Shaping an antibody against an Idiomarina Hpt-domain protein

The starting design is an antibody Fv whose loops lie across the helices of its target, a probable signal transduction protein from Idiomarina containing an Hpt domain. All structures and binding effects here are computed, not measured.

Target sequence: MSSNSAQIDFNRGLRHCDNQHSLYREVLNCYLEQFAPLLNTEDLLEDVEAARLKLHTLKSLSATIGATDLSLLAAQLFKDWQLKTYEQRIEAVTQVNAELAAVNEKIASYCNDVVPDD

Starting design: VH: QVQLVESGGGVVRPGRSLRLSCAASGFTFSRYRFNWVRQAPGKGLEWVAYIFQATNIKYYRDSVKGRFTISRDDSKNTLYLQMNSLRTEDTAVYYCARFKRPLAPYLELNDDSYVWGLGTTVTVSS VL: DIVMTQSPLSLSVTPGEPASISCRSSQSLLNIFGDDQLDWYLQKPGHSPQLLIYLVSNLFSGVPDRFSGSGSGTEYTLKISRVEAEDVGVYYCMQQLHGRATFGQGTKLEIK

The predicted pose of the binder on its target:
Amino acid sequence: MSSNSAQIDFNRGLRHCDNQHSLYREVLNCYLEQFAPLLNTEDLLEDVEAARLKLHTLKSLSATIGATDLSLLAAQLFKDWQLKTYEQRIEAVTQVNAELAAVNEKIASYCNDVVPDD
Amino acid sequence: QVQLVESGGGVVRPGRSLRLSCAASGFTFSRYRFNWVRQAPGKGLEWVAYIFQATNIKYYRDSVKGRFTISRDDSKNTLYLQMNSLRTEDTAVYYCARFKRPLAPYLELNDDSYVWGLGTTVTVSS
Amino acid sequence: DIVMTQSPLSLSVTPGEPASISCRSSQSLLNIFGDDQLDWYLQKPGHSPQLLIYLVSNLFSGVPDRFSGSGSGTEYTLKISRVEAEDVGVYYCMQQLHGRATFGQGTKLEIK
């Protein structure tokens, strides 16, 4: 697992948004809408195509906001999902969820430190 | 069935207050952000405010900032708009709405749905 | 705020003929995922708005395929290949790129 200091790089994410703070905060809010509920292992196991779509989304959104390590974890899981056993899928989702929970906490703290209206 | 129902409109004099309510049913209210949109008689649609799932994240159009307060009570599945210091230019039909919020065609968040209420009428006249 | 400008503001069409409505934004609507975040709504007389098209060109469920959308950058077009009586109403383009929505002025479509 990469270090906590690299969980999310807000400066990198902001640069992806041309340093437009309102746009970056909207993107972070969209991320929380999608991923504050962590990945549900049972849901991912029930529908392979839905699982792959969810993991692709996590990969893309995480890279965009500056959560590079989480994006790489999601990319590996997306690539190898159909090749994993049931137990391997559970372990991989548990690992991704641990990193995702940490990223979500950082996002919530970041967004709460600044009130965008007023 | 997914539904939003507004209430609390009426006729008031300038400077008075009204509180609009928007009752939601048929979906998990806490998962969504909500908007108020208004439409003056014979005019177009005008966004007023929205509130995020986290209730301290709120945005307002400039002309209502400081006078209107959007809020939500997730335990009651209800969205609110407190309208203070009403002006004649606030006269409109007020809709509550859950917008479809796609980031990309393949990144749809929920059941592909959106919903608007039928609106409630606010008339501010002397 | 991003200003949305529609043209024409009024359109009178013979049934069965095509219609085209333009929308221009005051700045780019390209989101960070590479999609222009532009939607089209129809408000029929006496009704609340209904979604026709999202992300420029994607038809919402149940919308007839005679509706289509195109465009990029700051210029977008809604087309109706053959106008029907049920298409009467006011058409709005809308964006919510920064979370705050703005609408075009509306284009009223009538049948001759």

Numbering runs sequentially along each chain, and residues without a VH or VL label belong to the target. VH R33 and VH R101 form salt bridges with target E26 and E33, while VH F52 rests against N29 and E33. VL I32 and VL F33 cover a largely nonpolar patch that includes V27, L61 and T64. Each candidate is made from, and compared with, the best design so far, called the parent.

The first candidate carries VH R101K, VH L103F and VH E108P in CDR-H3. The arginine pairs with E26 and E33, the leucine touches C30, and the glutamate has no steady partner. Is binding preserved, improved, or reduced? It is predicted to improve, and this candidate becomes the parent. None of the new residues holds a steady target contact, so the contacts do not explain the gain.

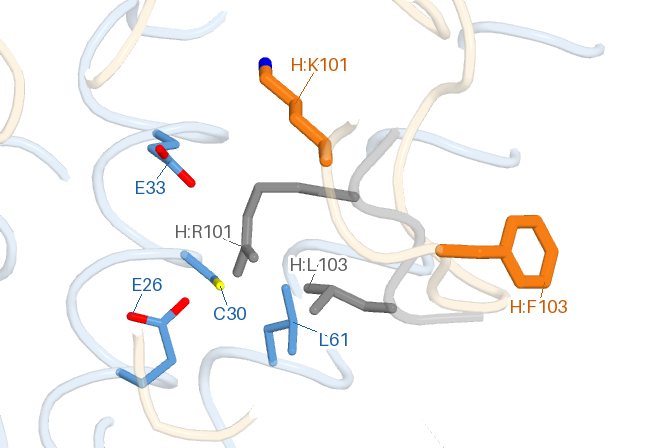
VH L103F and VH R101K are shown near target E26, C30, E33 and L61, with old side chains gray, new ones orange and target residues blue. Here and below, any dashes link polar atoms that lie close in one sampled model; a bond that most other predictions lack is treated as absent in the text.

VH F52 in CDR-H2 lies against N29, L32 and E33, VH Y59 grazes R25, and VL H98 in CDR-L3 hydrogen-bonds to S22 and the L23 backbone. What do VH F52V, VH Y59F and VL H98P mean for target engagement? Far weaker engagement is predicted, so the parent stays. No reliable pose emerges. Valine offers less surface and proline cannot make histidine's hydrogen bonds, so either may contribute.

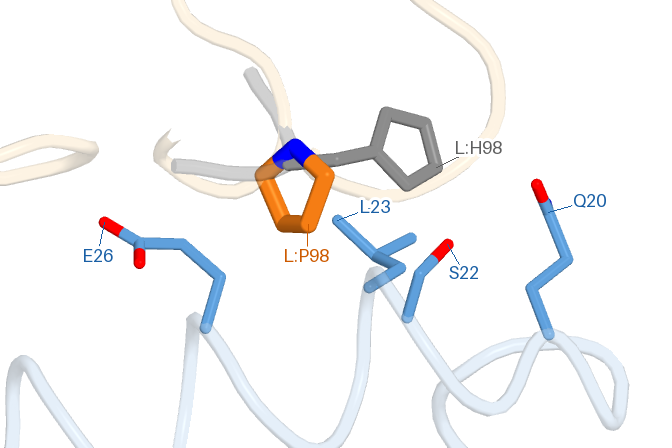
VL H98P is overlaid on the parent's pose beside target S22 and L23.

VH Q53 hydrogen-bonds to E33, and VH Y106 leans on H56 and T57. Do VH Q53P and VH Y106E make the binder less effective? Yes, far less in the prediction, and the candidate is dropped. The proline only brushes E33, and the glutamate finds no steady partner. Losing the hydrogen bond may matter, but this pair cannot separate the two effects.

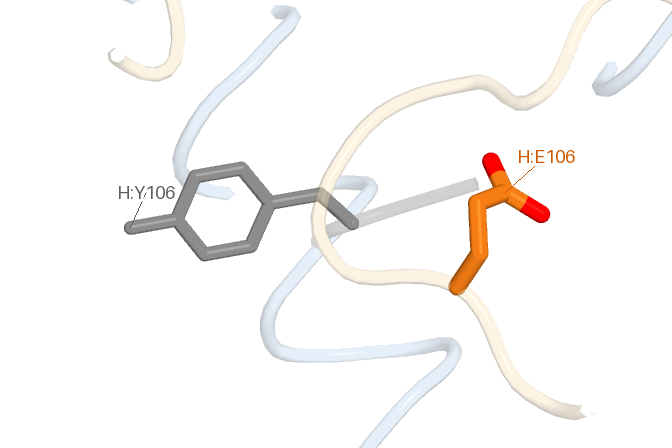
VH Y106E is shown with the parent overlaid on the new pose and no target residue near enough to draw.

VL H98I alone replaces the histidine that hydrogen-bonds to S22 and L23. Does binding hold, rise, or fall? Predicted binding falls, and the parent remains. Isoleucine still touches both residues but cannot hydrogen-bond through its side chain. That loss seems to outweigh gains elsewhere, including a salt bridge from VL R100 to D117.

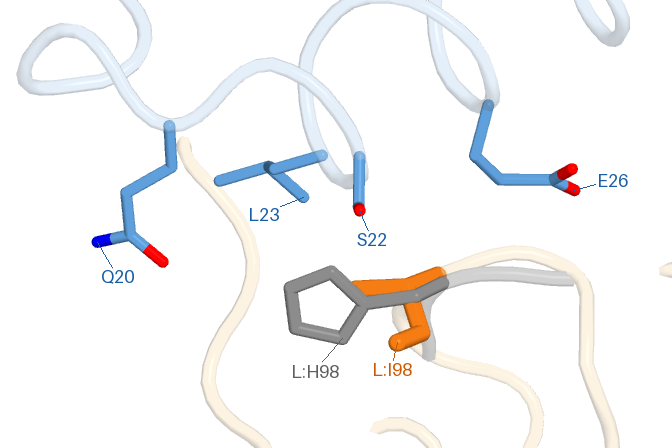
VL H98I appears with target Q20, S22, L23 and E26.

VH T55 in CDR-H2 has no steady target contact. What would you expect of VH T55M? Computed engagement is much weaker, and the mutation is discarded. The complex has no dependable pose. A longer side chain might crowd nearby L32 and A108, but that is conjecture.

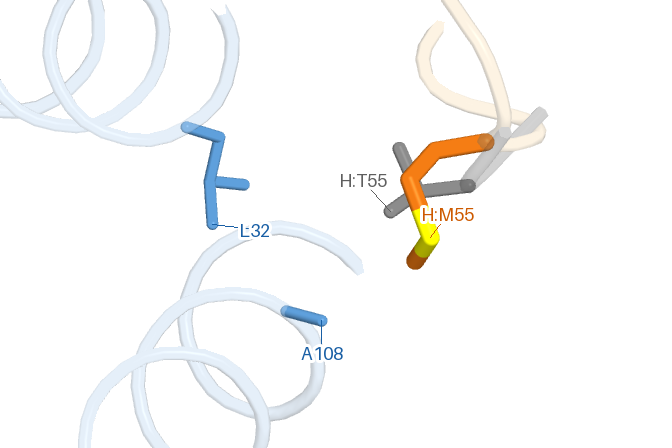
VH T55M is overlaid on the parent's pose near target L32 and A108.

VH R33Y, VH T55L and VL H98Y replace the CDR-H1 arginine bridging E26 and E33, the unengaged threonine, and the histidine at S22 and L23. Is the binder less effective for it? Yes, by a wide predicted margin, so none is kept. The binder cannot be placed with confidence. Removing a positive charge beside two glutamates is a plausible cause, though not an isolated one.

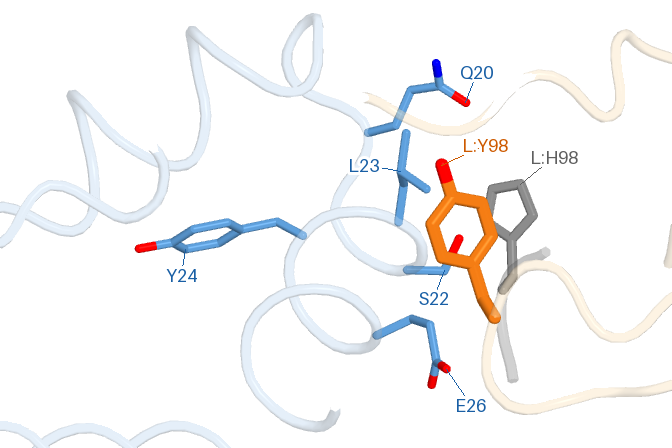
VL H98Y is set on the parent's pose near target S22, L23 and Y24.

VH P105 in CDR-H3 makes no lasting contact, and VL G99 just reaches E26. Is binding preserved, improved, or reduced after VH P105I and VL G99H? It is predicted to be greatly reduced, and the parent stands. There is no trustworthy pose to inspect. Proline restricts a backbone and glycine permits unusual turns, so either replacement could disturb its loop.

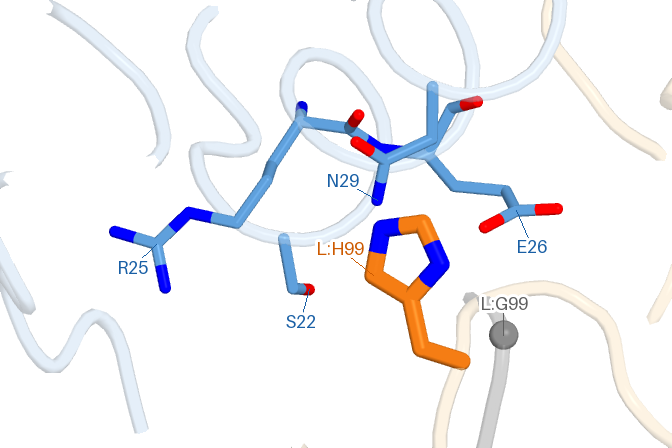
VL G99H is set on the parent's pose near target S22, R25, E26 and N29.

VH R33 pairs with E26 and E33, VH Y106 touches H56 and T57, and VL G99 skims E26. How will engagement respond to VH R33H, VH Y106K and VL G99Y? It is expected to weaken sharply, and the candidate is set aside. Again the pose is uncertain. Histidine, shorter and mostly neutral, probably cannot replace arginine's salt bridges, and tyrosine may not fit where glycine does.

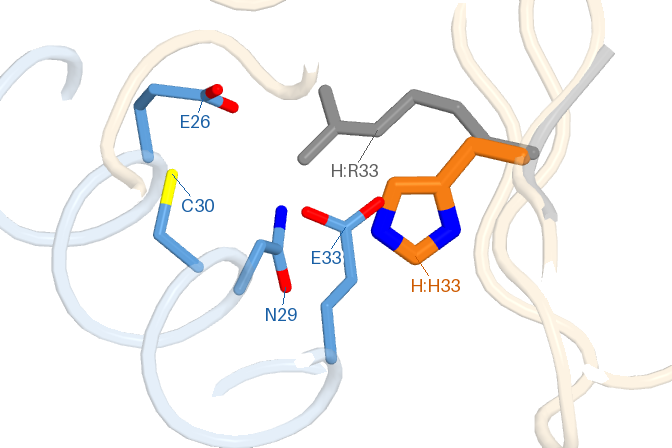
VH R33H is overlaid on the parent's pose by target E26, N29, C30 and E33.

VH Y50 lightly touches E26 and N29, VH P108 has no steady partner, and VL H98 holds S22 and L23. Do VH Y50S, VH P108L and VL H98T impair binding? Yes, severely in the prediction, leaving the parent unchanged. Leucine reaches L53 and K54, but serine makes no steady contact and threonine keeps only S22. The pose shifts, separating VH F52 from L32 and E33 and breaking the VH Q53 hydrogen bond, which likely costs more than the leucine adds.

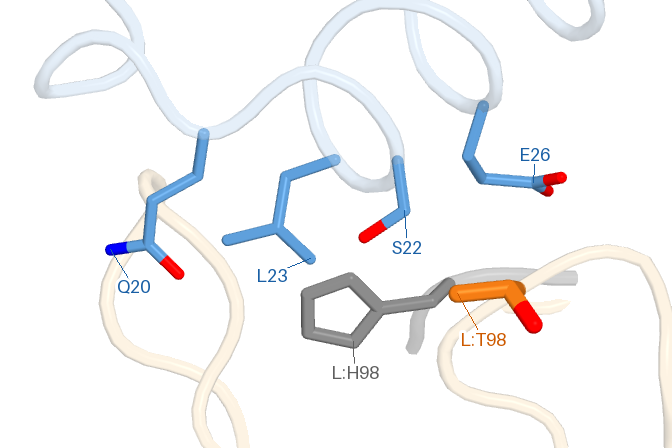
VL H98T appears with target Q20, S22, L23 and E26.

VH A54 in CDR-H2 lacks a steady contact, while VL H98 hydrogen-bonds to S22 and L23. With VH A54Y and VL H98I, is binding maintained, raised, or lowered? Predicted binding rises, and both mutations enter the new parent. Tyrosine spreads over L32, E33 and A36, and isoleucine stays against S22 and L23. Nearby, VH T55 gains C111 and VH N56 gains a backbone hydrogen bond with N112. Since VL H98I alone fares worse on the same parent, the gain points to the tyrosine, probably through the broader CDR-H2 footprint.

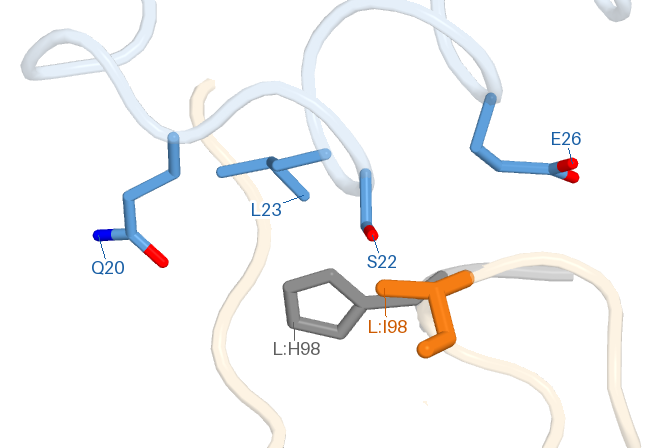
VL H98I is shown beside target Q20, S22, L23 and E26.

The ring of VH F52 contacts N29, L32 and E33. What is the consequence of VH F52L? Modelled engagement is far weaker, so phenylalanine stays. Leucine meets E26 and N29 instead, and its neighbours also gain contacts with N29, while the loop lets go of A108 and N112. The ring appears to position CDR-H2 in a way that hydrophobicity alone cannot.

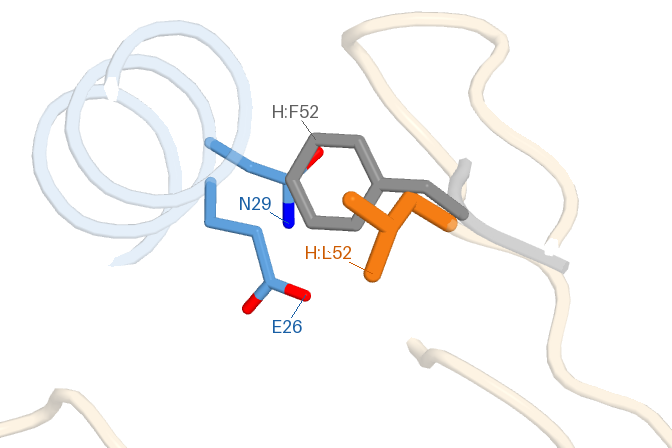
VH F52L is shown by target E26 and N29, with the parent overlaid on the new pose.

In this parent, VH Y106 rests on T57, S60 and L61. Does VH Y106E alone make the binder less effective? No, it is predicted to be more effective, and it becomes the parent. Glutamate merely grazes L53, but VH P102 now meets C30, and VH F103 gains Q34 and T57. Removing the tyrosine may let these neighbours settle against the target. This casts suspicion on VH Q53P in the earlier pairing, although the parents differ.

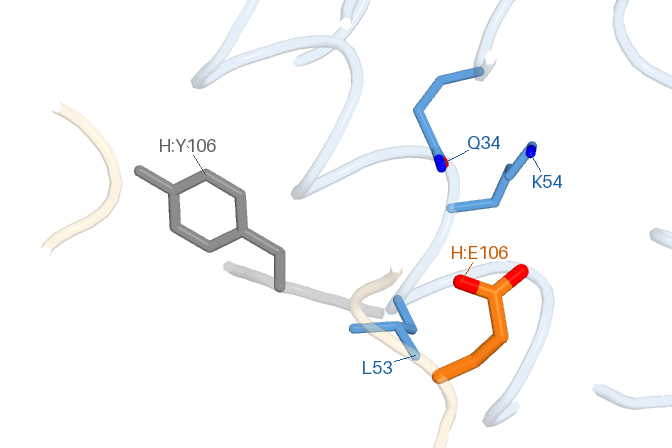
VH Y106E is shown near target Q34, L53 and K54, with the parent overlaid on the new pose.

VH Y50 brushes E26 and N29, and VH Y54 covers L32, E33 and A36. Following VH Y50D and VH Y54W, is binding preserved, improved, or reduced? The prediction is a large reduction, and neither is adopted. No convincing pose results. Aspartate may repel E26, or tryptophan may be too bulky for the tyrosine's site.

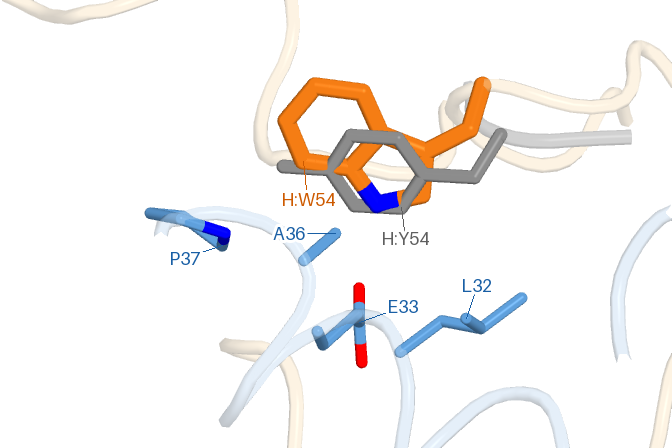
VH Y54W is overlaid on the parent's pose by target L32, E33, A36 and P37.

VH Q53 hydrogen-bonds to E33, VL L97 sits against L23, and VL R100 just reaches D118. What do you predict for VH Q53P, VL L97I and VL R100K? Computed engagement is much weaker, so the parent is retained. Proline touches E33 without the hydrogen bond, isoleucine only skims E26, and lysine has no steady partner. Despite some new contacts, CDR-H2 loses others at L32, A108 and N112. Proline may distort that loop, though the VL mutations could share the blame.

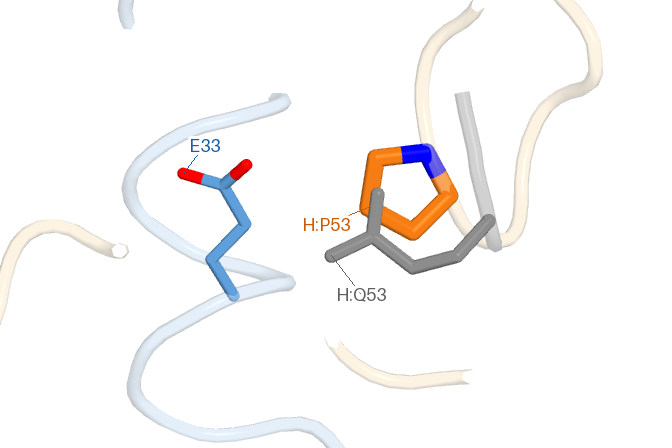
VH Q53P appears beside target E33.

The best design overall carries VH A54Y, VH R101K, VH L103F, VH Y106E, VH E108P and VL H98I. It is predicted to bind far better than the start, with a confidently modelled interface.

Final design: VH: QVQLVESGGGVVRPGRSLRLSCAASGFTFSRYRFNWVRQAPGKGLEWVAYIFQYTNIKYYRDSVKGRFTISRDDSKNTLYLQMNSLRTEDTAVYYCARFKKPFAPELPLNDDSYVWGLGTTVTVSS VL: DIVMTQSPLSLSVTPGEPASISCRSSQSLLNIFGDDQLDWYLQKPGHSPQLLIYLVSNLFSGVPDRFSGSGSGTEYTLKISRVEAEDVGVYYCMQQLIGRATFGQGTKLEIK

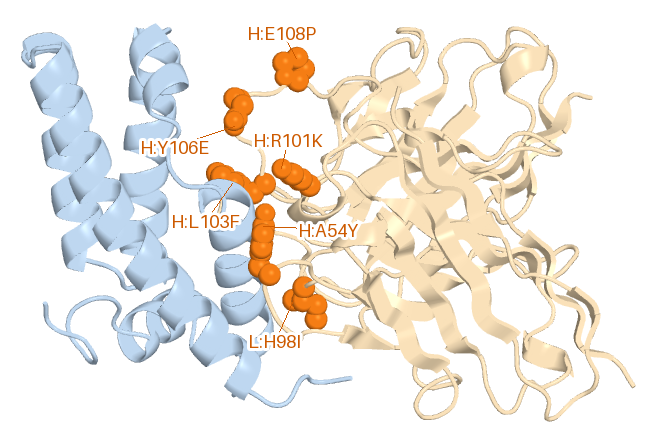
The whole final complex shows the target in pale blue and the binder in pale orange, with side chains that differ from the start as orange spheres.

Against this target, the predictions favor a positive VH R33 facing E26 and E33, a hydrogen-bonding VH Q53, and aromatic rings at VH F52 and VH Y54 around L32 and E33. The small, polar VH T55 and VH N56 extend that loop's reach to A108, C111 and N112. In CDR-H3, they favor VH F103 lying across C30, Q34, T57 and L61, helped in this setting by glutamate rather than tyrosine at VH 106. Nonpolar VL I32 and VL F33 cover the patch around V27 and L61, while VL L97 and VL I98 cover L23, though the latter shows no benefit by itself.

The predictions most directly disfavor leucine at VH 52 and methionine at VH 55. More tentatively, because these mutations come in groups, they argue against removing the VH R33 charge, placing proline at VH 53, shrinking VH Y50 or enlarging VL G99.